Antibody substitutions at the surface of a PemK/MazF family toxin

The binder covered a patch of helices, strands and loops where charged side chains lay among aromatic and aliphatic ones. This surface belonged to a PemK/MazF family toxin from a type II toxin-antitoxin system of an Alphaproteobacteria bacterium. All structures and effects on binding described here were computed estimates, and none was measured.

Target sequence: MTEDLDSFEEAYAMAKLPPRLTGLPMAVWITPNEGFPHDVRVRVSRIPGGRGRWPDAASVAVRPQPREIATGSLTTADFAAVGRWIDLNRAVIVDYRDGSIDIDEVLQRLARLP

Starting antibody Fv: VH: QVQLVQSGAEVKKPGSSVKVSCKASGYNFDFYSIHWVRQAPGQGLEWIGYIDLQEGNTEYNQKFKDKATITADESTNTAYMELSSLRSEDTAVYYCARGNHHRFYWGQGTLVTVSS VL: DIQMTQSPSTLSASVGDRVTITCSASSSVYTVHWYQQKPGKAPKLLIYTNSKLESGVPARFSGSGSGTEFTLTISSLQPDDFATYYCHQANYLPFTFGQGTKVEVK

Predicted complex (target, then binder):
Amino acid sequence: MTEDLDSFEEAYAMAKLPPRLTGLPMAVWITPNEGFPHDVRVRVSRIPGGRGRWPDAASVAVRPQPREIATGSLTTADFAAVGRWIDLNRAVIVDYRDGSIDIDEVLQRLARLP
Amino acid sequence: QVQLVQSGAEVKKPGSSVKVSCKASGYNFDFYSIHWVRQAPGQGLEWIGYIDLQEGNTEYNQKFKDKATITADESTNTAYMELSSLRSEDTAVYYCARGNHHRFYWGQGTLVTVSS
Amino acid sequence: DIQMTQSPSTLSASVGDRVTITCSASSSVYTVHWYQQKPGKAPKLLIYTNSKLESGVPARFSGSGSGTEFTLTISSLQPDDFATYYCHQANYLPFTFGQGTKVEVK
């Protein structure tokens, strides 16, 4: 299994964060607290810029450390950038997943990559 | 202060259509979905469908896929639901709701009455 | 479709009573949300994700459960709590509500 495909119901629940909000070269999606069976993940577009689409995204585990769900889904440079962004924002991503904050609070707390 | 303000009550004849609006404020509209739910008189709640404002995707309860069309205008922070080929059984209060965390924050409801 | 069945459909209770409402799903779901609705008004969220209390909702409301069985409890019923309560699953399309439980003055 090279990539763990999320259900459409999970995709419905995710929030898209474009490059201007994250400092990443691609769009990413974060998951709200919907009780899905896997641990918290970030979905990462394989298309540069803000035009990435959810079905084409790779999955990256958030904890204990950033990890590609399907090895080789992202370039080394893209995975490294996503990993740094996750490390910077792990608490926000987890709080959103746990349902203690809404996306509006995420947008206030989110740190951009330098 | 999250607000969803719906258009006013409608009285329609069978066979006609109606378009209900749902204007959102107090939150980042583009980051949440808008759901539509109906409640026939004295009955429970029935999910009609939603629109995902970030991706533009819609999903419908199969029961309503030929009845309801859900759209949105991001420039005015307004979602719409059009009901077609109205029948008396379509008489209900129709709610819009914001739901990104599956927590619904509801509009006030729009009564649509279908009578001869 | 996942059917959500609430029990009881109607209950009569007095101020101060402990009220328990159950919601059974026809197959396992991850999360259930609970709403309160008063006549002529929109539903209002009480409990989300099985057991988490929505901001501004009194602490006498609580939720529990997993899999196919979920409960909403009001520890000491107040006059403001006479209303209809709905459970809701939004894990699998189509999203579905329970048929409702009306809590009435005894």

Residues are numbered sequentially along each chain, not by an antibody convention. Binder residues carry the label VH or VL, and all others belong to the target. Each mutant was made from, and compared with, the best design up to that point, called the current lead.

The first mutant combined VH N28T, H101G and H102G, and its binding was predicted to be severely impaired. In the starting design, VH Asn28 in CDR-H1 had hydrogen-bonded to Asp104 and touched Leu107. In CDR-H3, VH His101 had rested against Pro32 and Tyr96, and VH His102 against Tyr12. The mutant could not be placed reliably on the target, so neither its contacts nor a single cause could be identified.

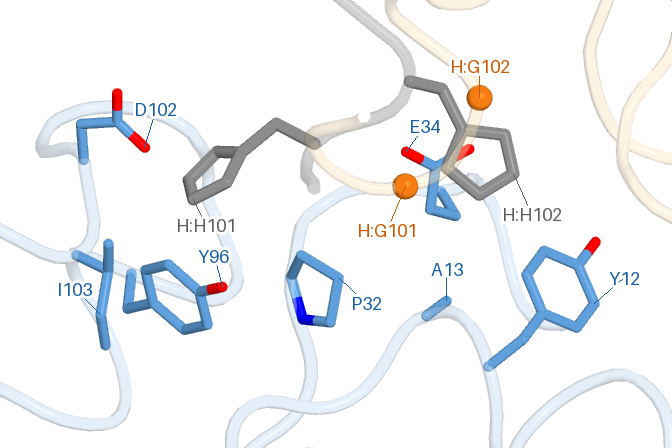
VH H101G and H102G near Tyr12, Pro32 and Tyr96, with old side chains in gray, new ones in orange and target residues in blue. In every panel, a dashed line is a polar contact in that particular model; some don't hold up in repeat predictions, and the text doesn't count them.

For VH H35V and E55W with VL F95V, the computed consequence was a large loss in complex formation. VH His35 had hydrogen-bonded to Tyr12, and both it and VL Phe95 had packed against that ring, while VH Glu55 had only grazed Lys16, Trp29 and Arg53. No dependable pose emerged. Two small valines may have left Tyr12 poorly supported, though the bulky tryptophan could also have been responsible.

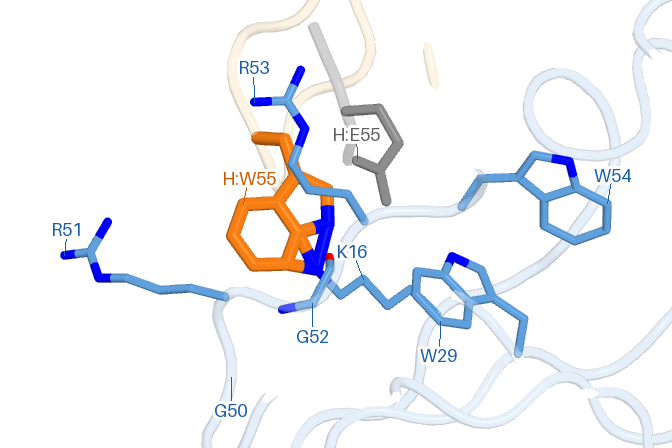
VH E55W with Lys16, Trp29 and Arg53.

With VH D52N, the interface was likely better than that of the starting design, and this mutant became the current lead. Neither side chain at this CDR-H2 position kept a steady contact with the target, so direct contacts did not explain the gain. Removing a negative charge may have helped indirectly, by settling the loop.

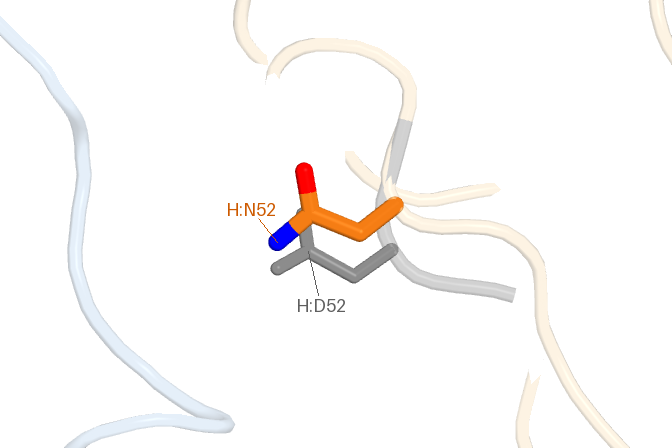
VH D52N, with no target residue close enough to be drawn.

Following VH E59V with VL Y30K and K52S, the complex showed much weaker predicted binding. VL Tyr30 in CDR-L1 had lain across Gly35, Phe36 and Pro37, whereas the lysine kept only Phe36 and formed a salt bridge with Asp6. VL Ser52 lost the hydrogen bond to the Asp98 backbone, VH Val59 lost the packing on Tyr12, and VH Tyr32 no longer bonded to the Asp104 backbone. One new ion pair apparently could not repay these scattered losses.

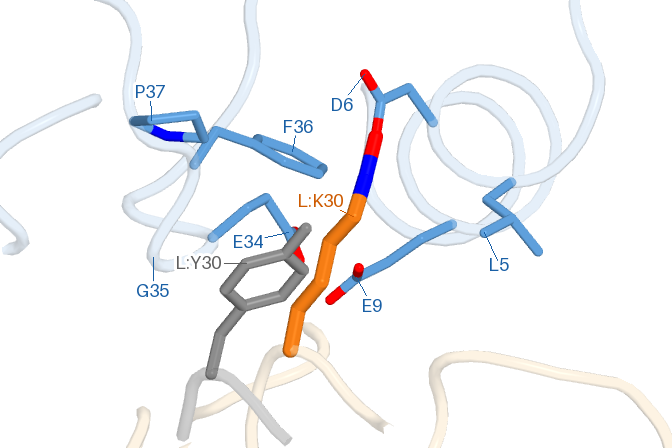
VL Y30K with Asp6, Gly35, Phe36 and Pro37.

VH E55L alone was predicted to be strongly affinity-reducing. In the current lead, this CDR-H2 glutamate formed a salt bridge with Lys16 and a hydrogen bond with Trp29. Leucine could supply neither, and the mutant had no trustworthy pose. The site appeared to want a carboxylate, which can both pair with a lysine and accept a bond from an indole NH.

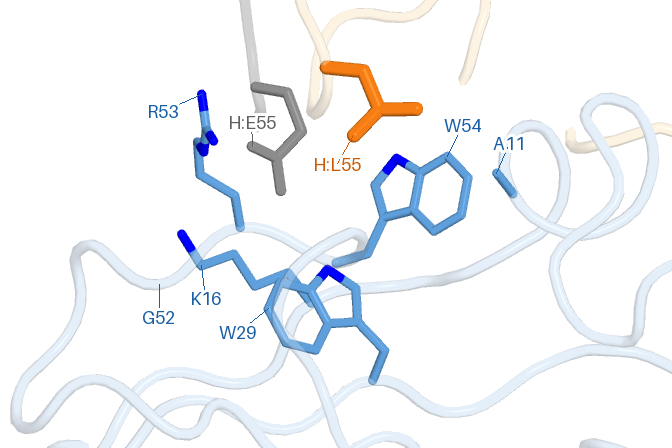
VH E55L with Lys16 and Trp29.

Binding under VH N28T, this time on its own, was predicted to be preserved. Threonine kept the backbone and side-chain hydrogen bonds to Asp104 and the contact with Leu107, giving up only some packing on Asp104. A hydroxyl seemed to serve about as well as an amide here. The current lead kept its asparagine.

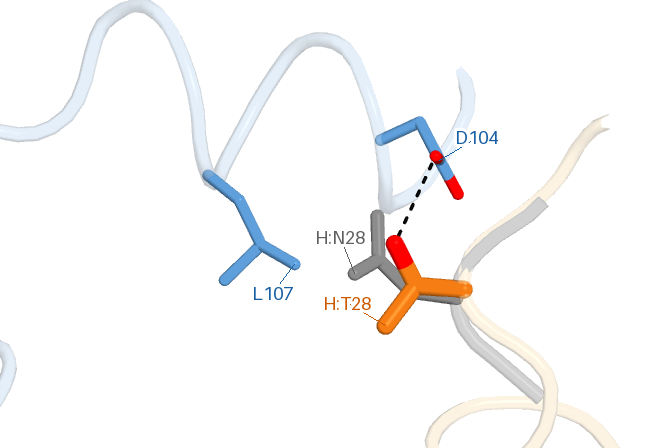
VH N28T with Asp104 and Leu107.

For VH H101G with VL T31S, the modelled consequence was a gain in binding, and both were carried forward. VH His101 had packed against Pro32, whereas the glycine hydrogen-bonded to Tyr12 through its own backbone. In CDR-L1, VL Ser31 replaced the threonine's packing on Glu34 with a hydrogen bond to the Glu34 backbone. Smaller residues may have let both loops approach polar partners, although their separate shares were unknown.

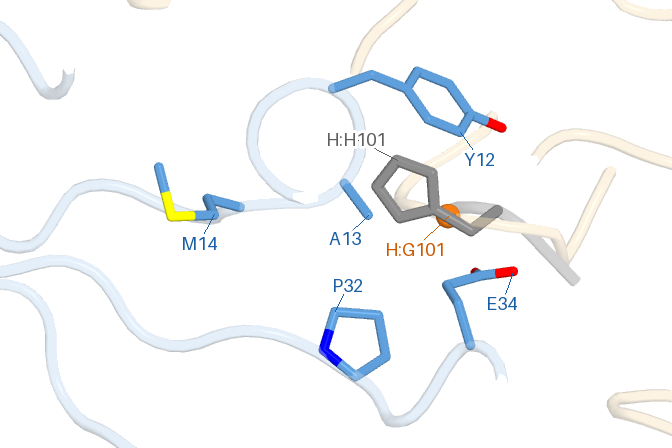
VH H101G with Tyr12, Pro32 and Glu34.

With VH L53I and H102G, the interface was likely equal to that of the current lead, and neither was kept. VH position 53 had no lasting target contact with either residue. VH His102 had by now engaged Glu34 through both side chain and backbone, and glycine retained only the backbone bond. VL Thr49 and VL Lys52 gained contacts with Asn33, while VH Gln54 lost its packing on Lys16 and VH Arg103 its bond to Gly99. These shifts may have roughly cancelled.

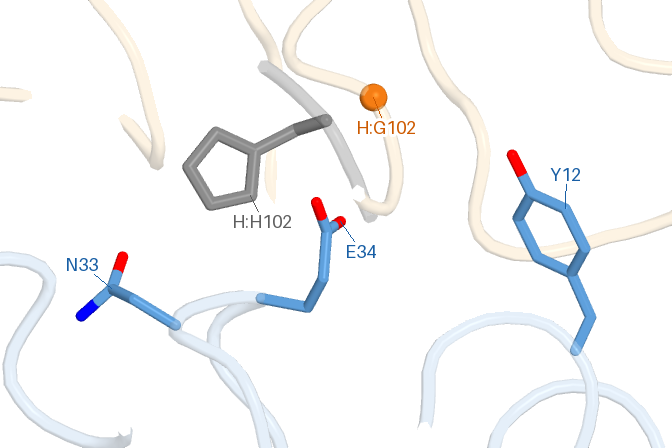
VH H102G with Tyr12, Asn33 and Glu34.

Following VH D30E, the complex showed essentially unchanged predicted binding, and the current lead stood. The CDR-H1 aspartate had no steady partner, while the longer glutamate reached Arg20 to form a salt bridge. VL Leu93 also gained packing on Tyr12. Ion pairs often yield little because both charges must shed water, which may have applied here.

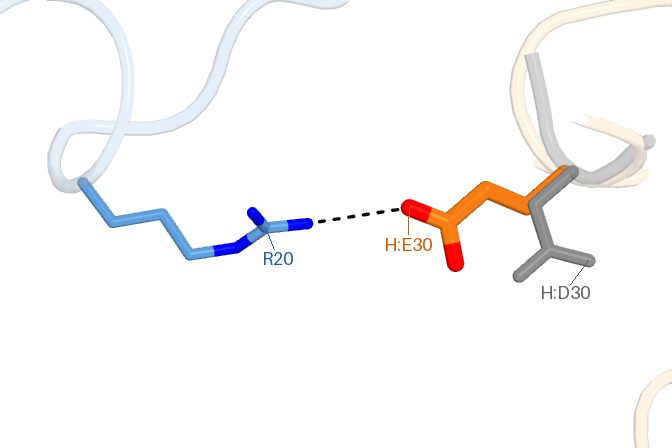
VH D30E with Arg20.

The combination of VH Y32F, G101A and R103P was classed as sharply lowering predicted affinity. VH Tyr32 had packed on Ile103 and hydrogen-bonded to its backbone and to Asp104. VH Gly101 had bonded to Tyr12, and VH Arg103 to the Gly99 backbone. Phenylalanine lacks the hydroxyl, while alanine and proline would restrict the CDR-H3 backbone. Any of these might have mattered, and the pose was too uncertain to tell.

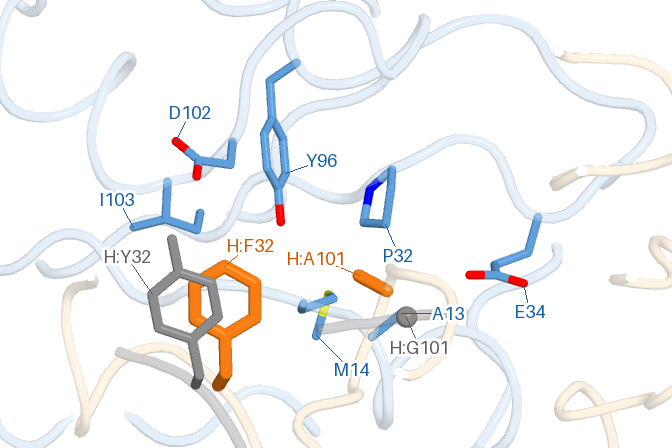
VH G101A and Y32F, laid onto the earlier design's pose, with Pro32, Tyr96, Ile103 and Asp104.

Binding under VL F95L was expected to be maintained. Leucine at this CDR-L3 position packed against Tyr12 as phenylalanine had, suggesting that a sizeable hydrophobic side chain sufficed without an aromatic ring. The current lead was unchanged.

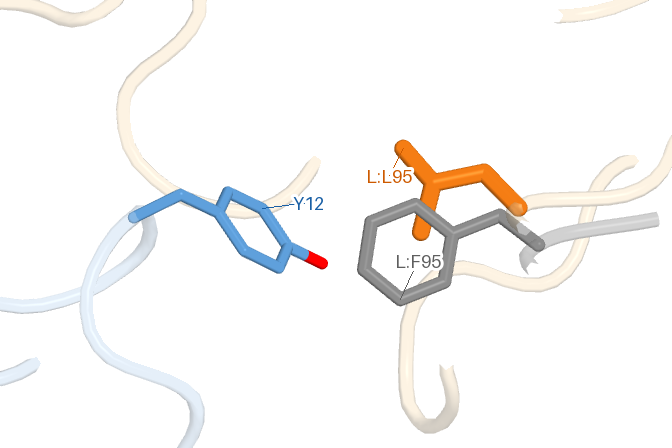
VL F95L with Tyr12.

For VH D30E and H102G with VL Y48L, the computed result was a gain in complex formation, and all three entered the current lead. VH Glu30 again paired with Arg20, and VH Gly102 kept the backbone bond to Glu34. In the framework, VL Leu48 packed on Asn33, where the tyrosine had instead bonded to the Gly99 backbone. VL Thr49 gained a hydrogen bond to Asn33, and VL Lys52 traded its bond to the Asp98 backbone for packing on Asp98 and Gly99. The two VH substitutions had appeared in neutral mutants, which pointed to the leucine or to the combination, but VL Y48L was never tested alone.

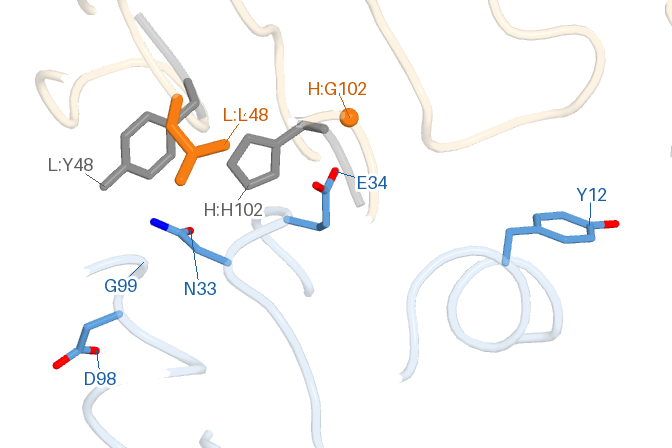
VH H102G and VL Y48L with Asn33, Glu34, Asp98 and Gly99.

With VH N28T and N57I, the modelled interface was about as good as that of the current lead, which was retained. VH Thr28 again held Asp104 and Leu107, and VH position 57 in CDR-H2 had no steady contact before or after. The salt bridge from VH Glu30 to Arg20 disappeared without evident cost, another sign that it contributed little.

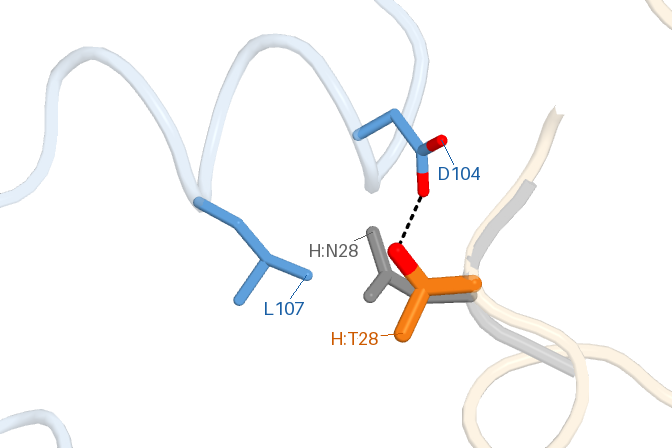
VH N28T with Asp104 and Leu107.

Following VH E30R and G102K with VL N91R, the complex showed greatly impaired predicted binding. VH Arg30 put a positive charge beside Arg20 in place of the salt bridge. VH Lys102 formed an ion pair with Glu34 instead of the backbone bond, and VL Arg91 reached Leu5 and Phe36, where asparagine had only brushed the target. The pose shifted, adding packing on Tyr12 but breaking the bonds from VL His33 to Glu34 and from VH Tyr32 to the Asp104 backbone. Charge repulsion and added bulk were both plausible causes.

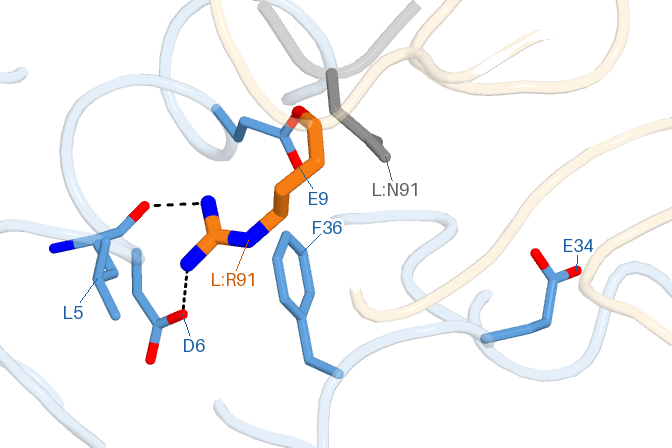
VL N91R with Leu5, Glu34 and Phe36.

VH E55L with N100L was computed to be heavily affinity-reducing. VH Leu55 lost both Lys16 and Trp29 and only skimmed Ala11. In CDR-H3, VH Leu100 packed on Ala13 and Ala15 but gave up the asparagine's hydrogen bond to Tyr96. Bonds from VH Tyr32 to the Asp104 backbone and from VH Arg103 to Gly99 also vanished. Since VH E55L had been very damaging alone, the effect of VH N100L remained unclear.

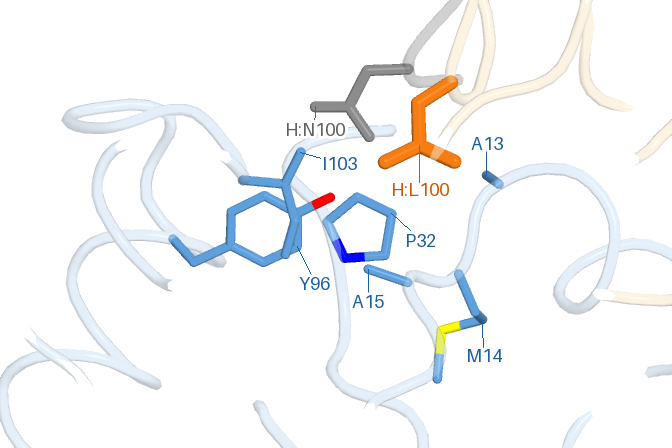
VH N100L with Ala13, Ala15 and Tyr96.

Binding under VH N57I alone was predicted to be preserved, and the substitution was not adopted. Neither residue engaged the target consistently, which probably explained why exchanging a polar side chain for a hydrophobic one mattered so little.

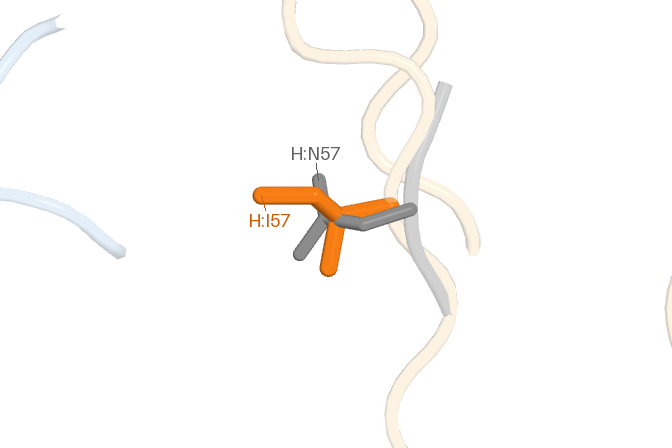
VH N57I, with no target residue within drawing range.

For VH Y32L with R103L, the predicted consequence was a large loss of binding. Neither leucine held a steady contact, so the hold of VH Tyr32 on Ile103 and Asp104 and the bond from VH Arg103 to Gly99 were gone. VH Asn28 lost its backbone bond to Asp104, and VH Asn100 moved from Tyr96 to the Ala13 backbone. Extra packing on Tyr12 apparently could not compensate for loosening this side of the interface.

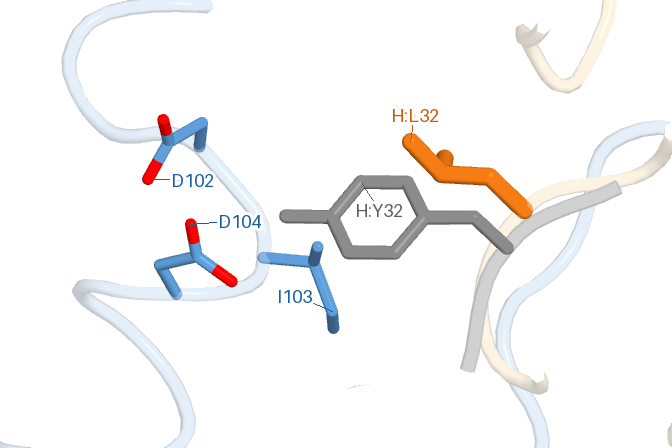
VH Y32L with Asp102, Ile103 and Asp104.

The best design overall therefore carried VH D30E, D52N, H101G and H102G with VL T31S and Y48L. Its predicted binding was far better than that of the starting design, and its interface was modelled with confidence.

Final sequence: VH: QVQLVQSGAEVKKPGSSVKVSCKASGYNFEFYSIHWVRQAPGQGLEWIGYINLQEGNTEYNQKFKDKATITADESTNTAYMELSSLRSEDTAVYYCARGNGGRFYWGQGTLVTVSS VL: DIQMTQSPSTLSASVGDRVTITCSASSSVYSVHWYQQKPGKAPKLLILTNSKLESGVPARFSGSGSGTEFTLTISSLQPDDFATYYCHQANYLPFTFGQGTKVEVK

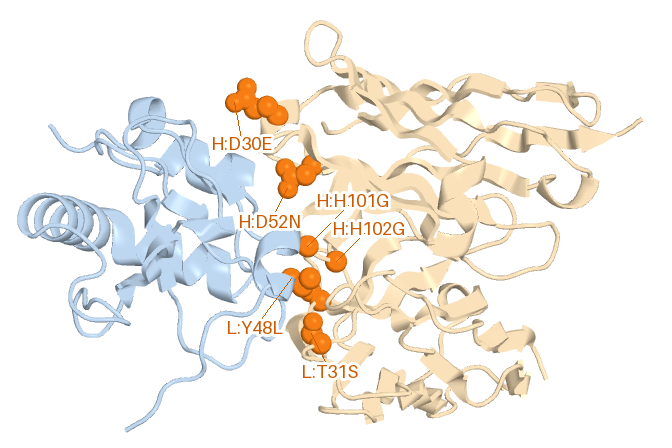
The final complex, with the target in pale blue, the binder in pale orange and side chains that differ from the start as orange spheres.

For this target, the predictions most clearly favored a glutamate at VH 55, facing Lys16 and Trp29. At Ile103, Asp104 and Leu107, they favored packing from VH Phe31 and Tyr32, with hydrogen bonds from that tyrosine and from asparagine or threonine at VH 28. VH Asn100 and Arg103 supplied bonds to Tyr96 and Gly99, although they, like VH Tyr32, were only changed alongside other residues. Tyr12 accepted phenylalanine or leucine at VL 95. The loop from Asn33 to Pro37 was well served by glycines at VH 101 and 102, serine at VL 31, leucine at VL 48 and tyrosine at VL 30, and neutral asparagine was preferred to aspartate at VH 52. The predictions argued against a hydrophobic residue at VH 55 and, on the weaker evidence of combined substitutions, against a positive charge beside Arg20, bulky or rigid replacements in CDR-H3, and giving up established hydrogen bonds for new packing or a lone salt bridge.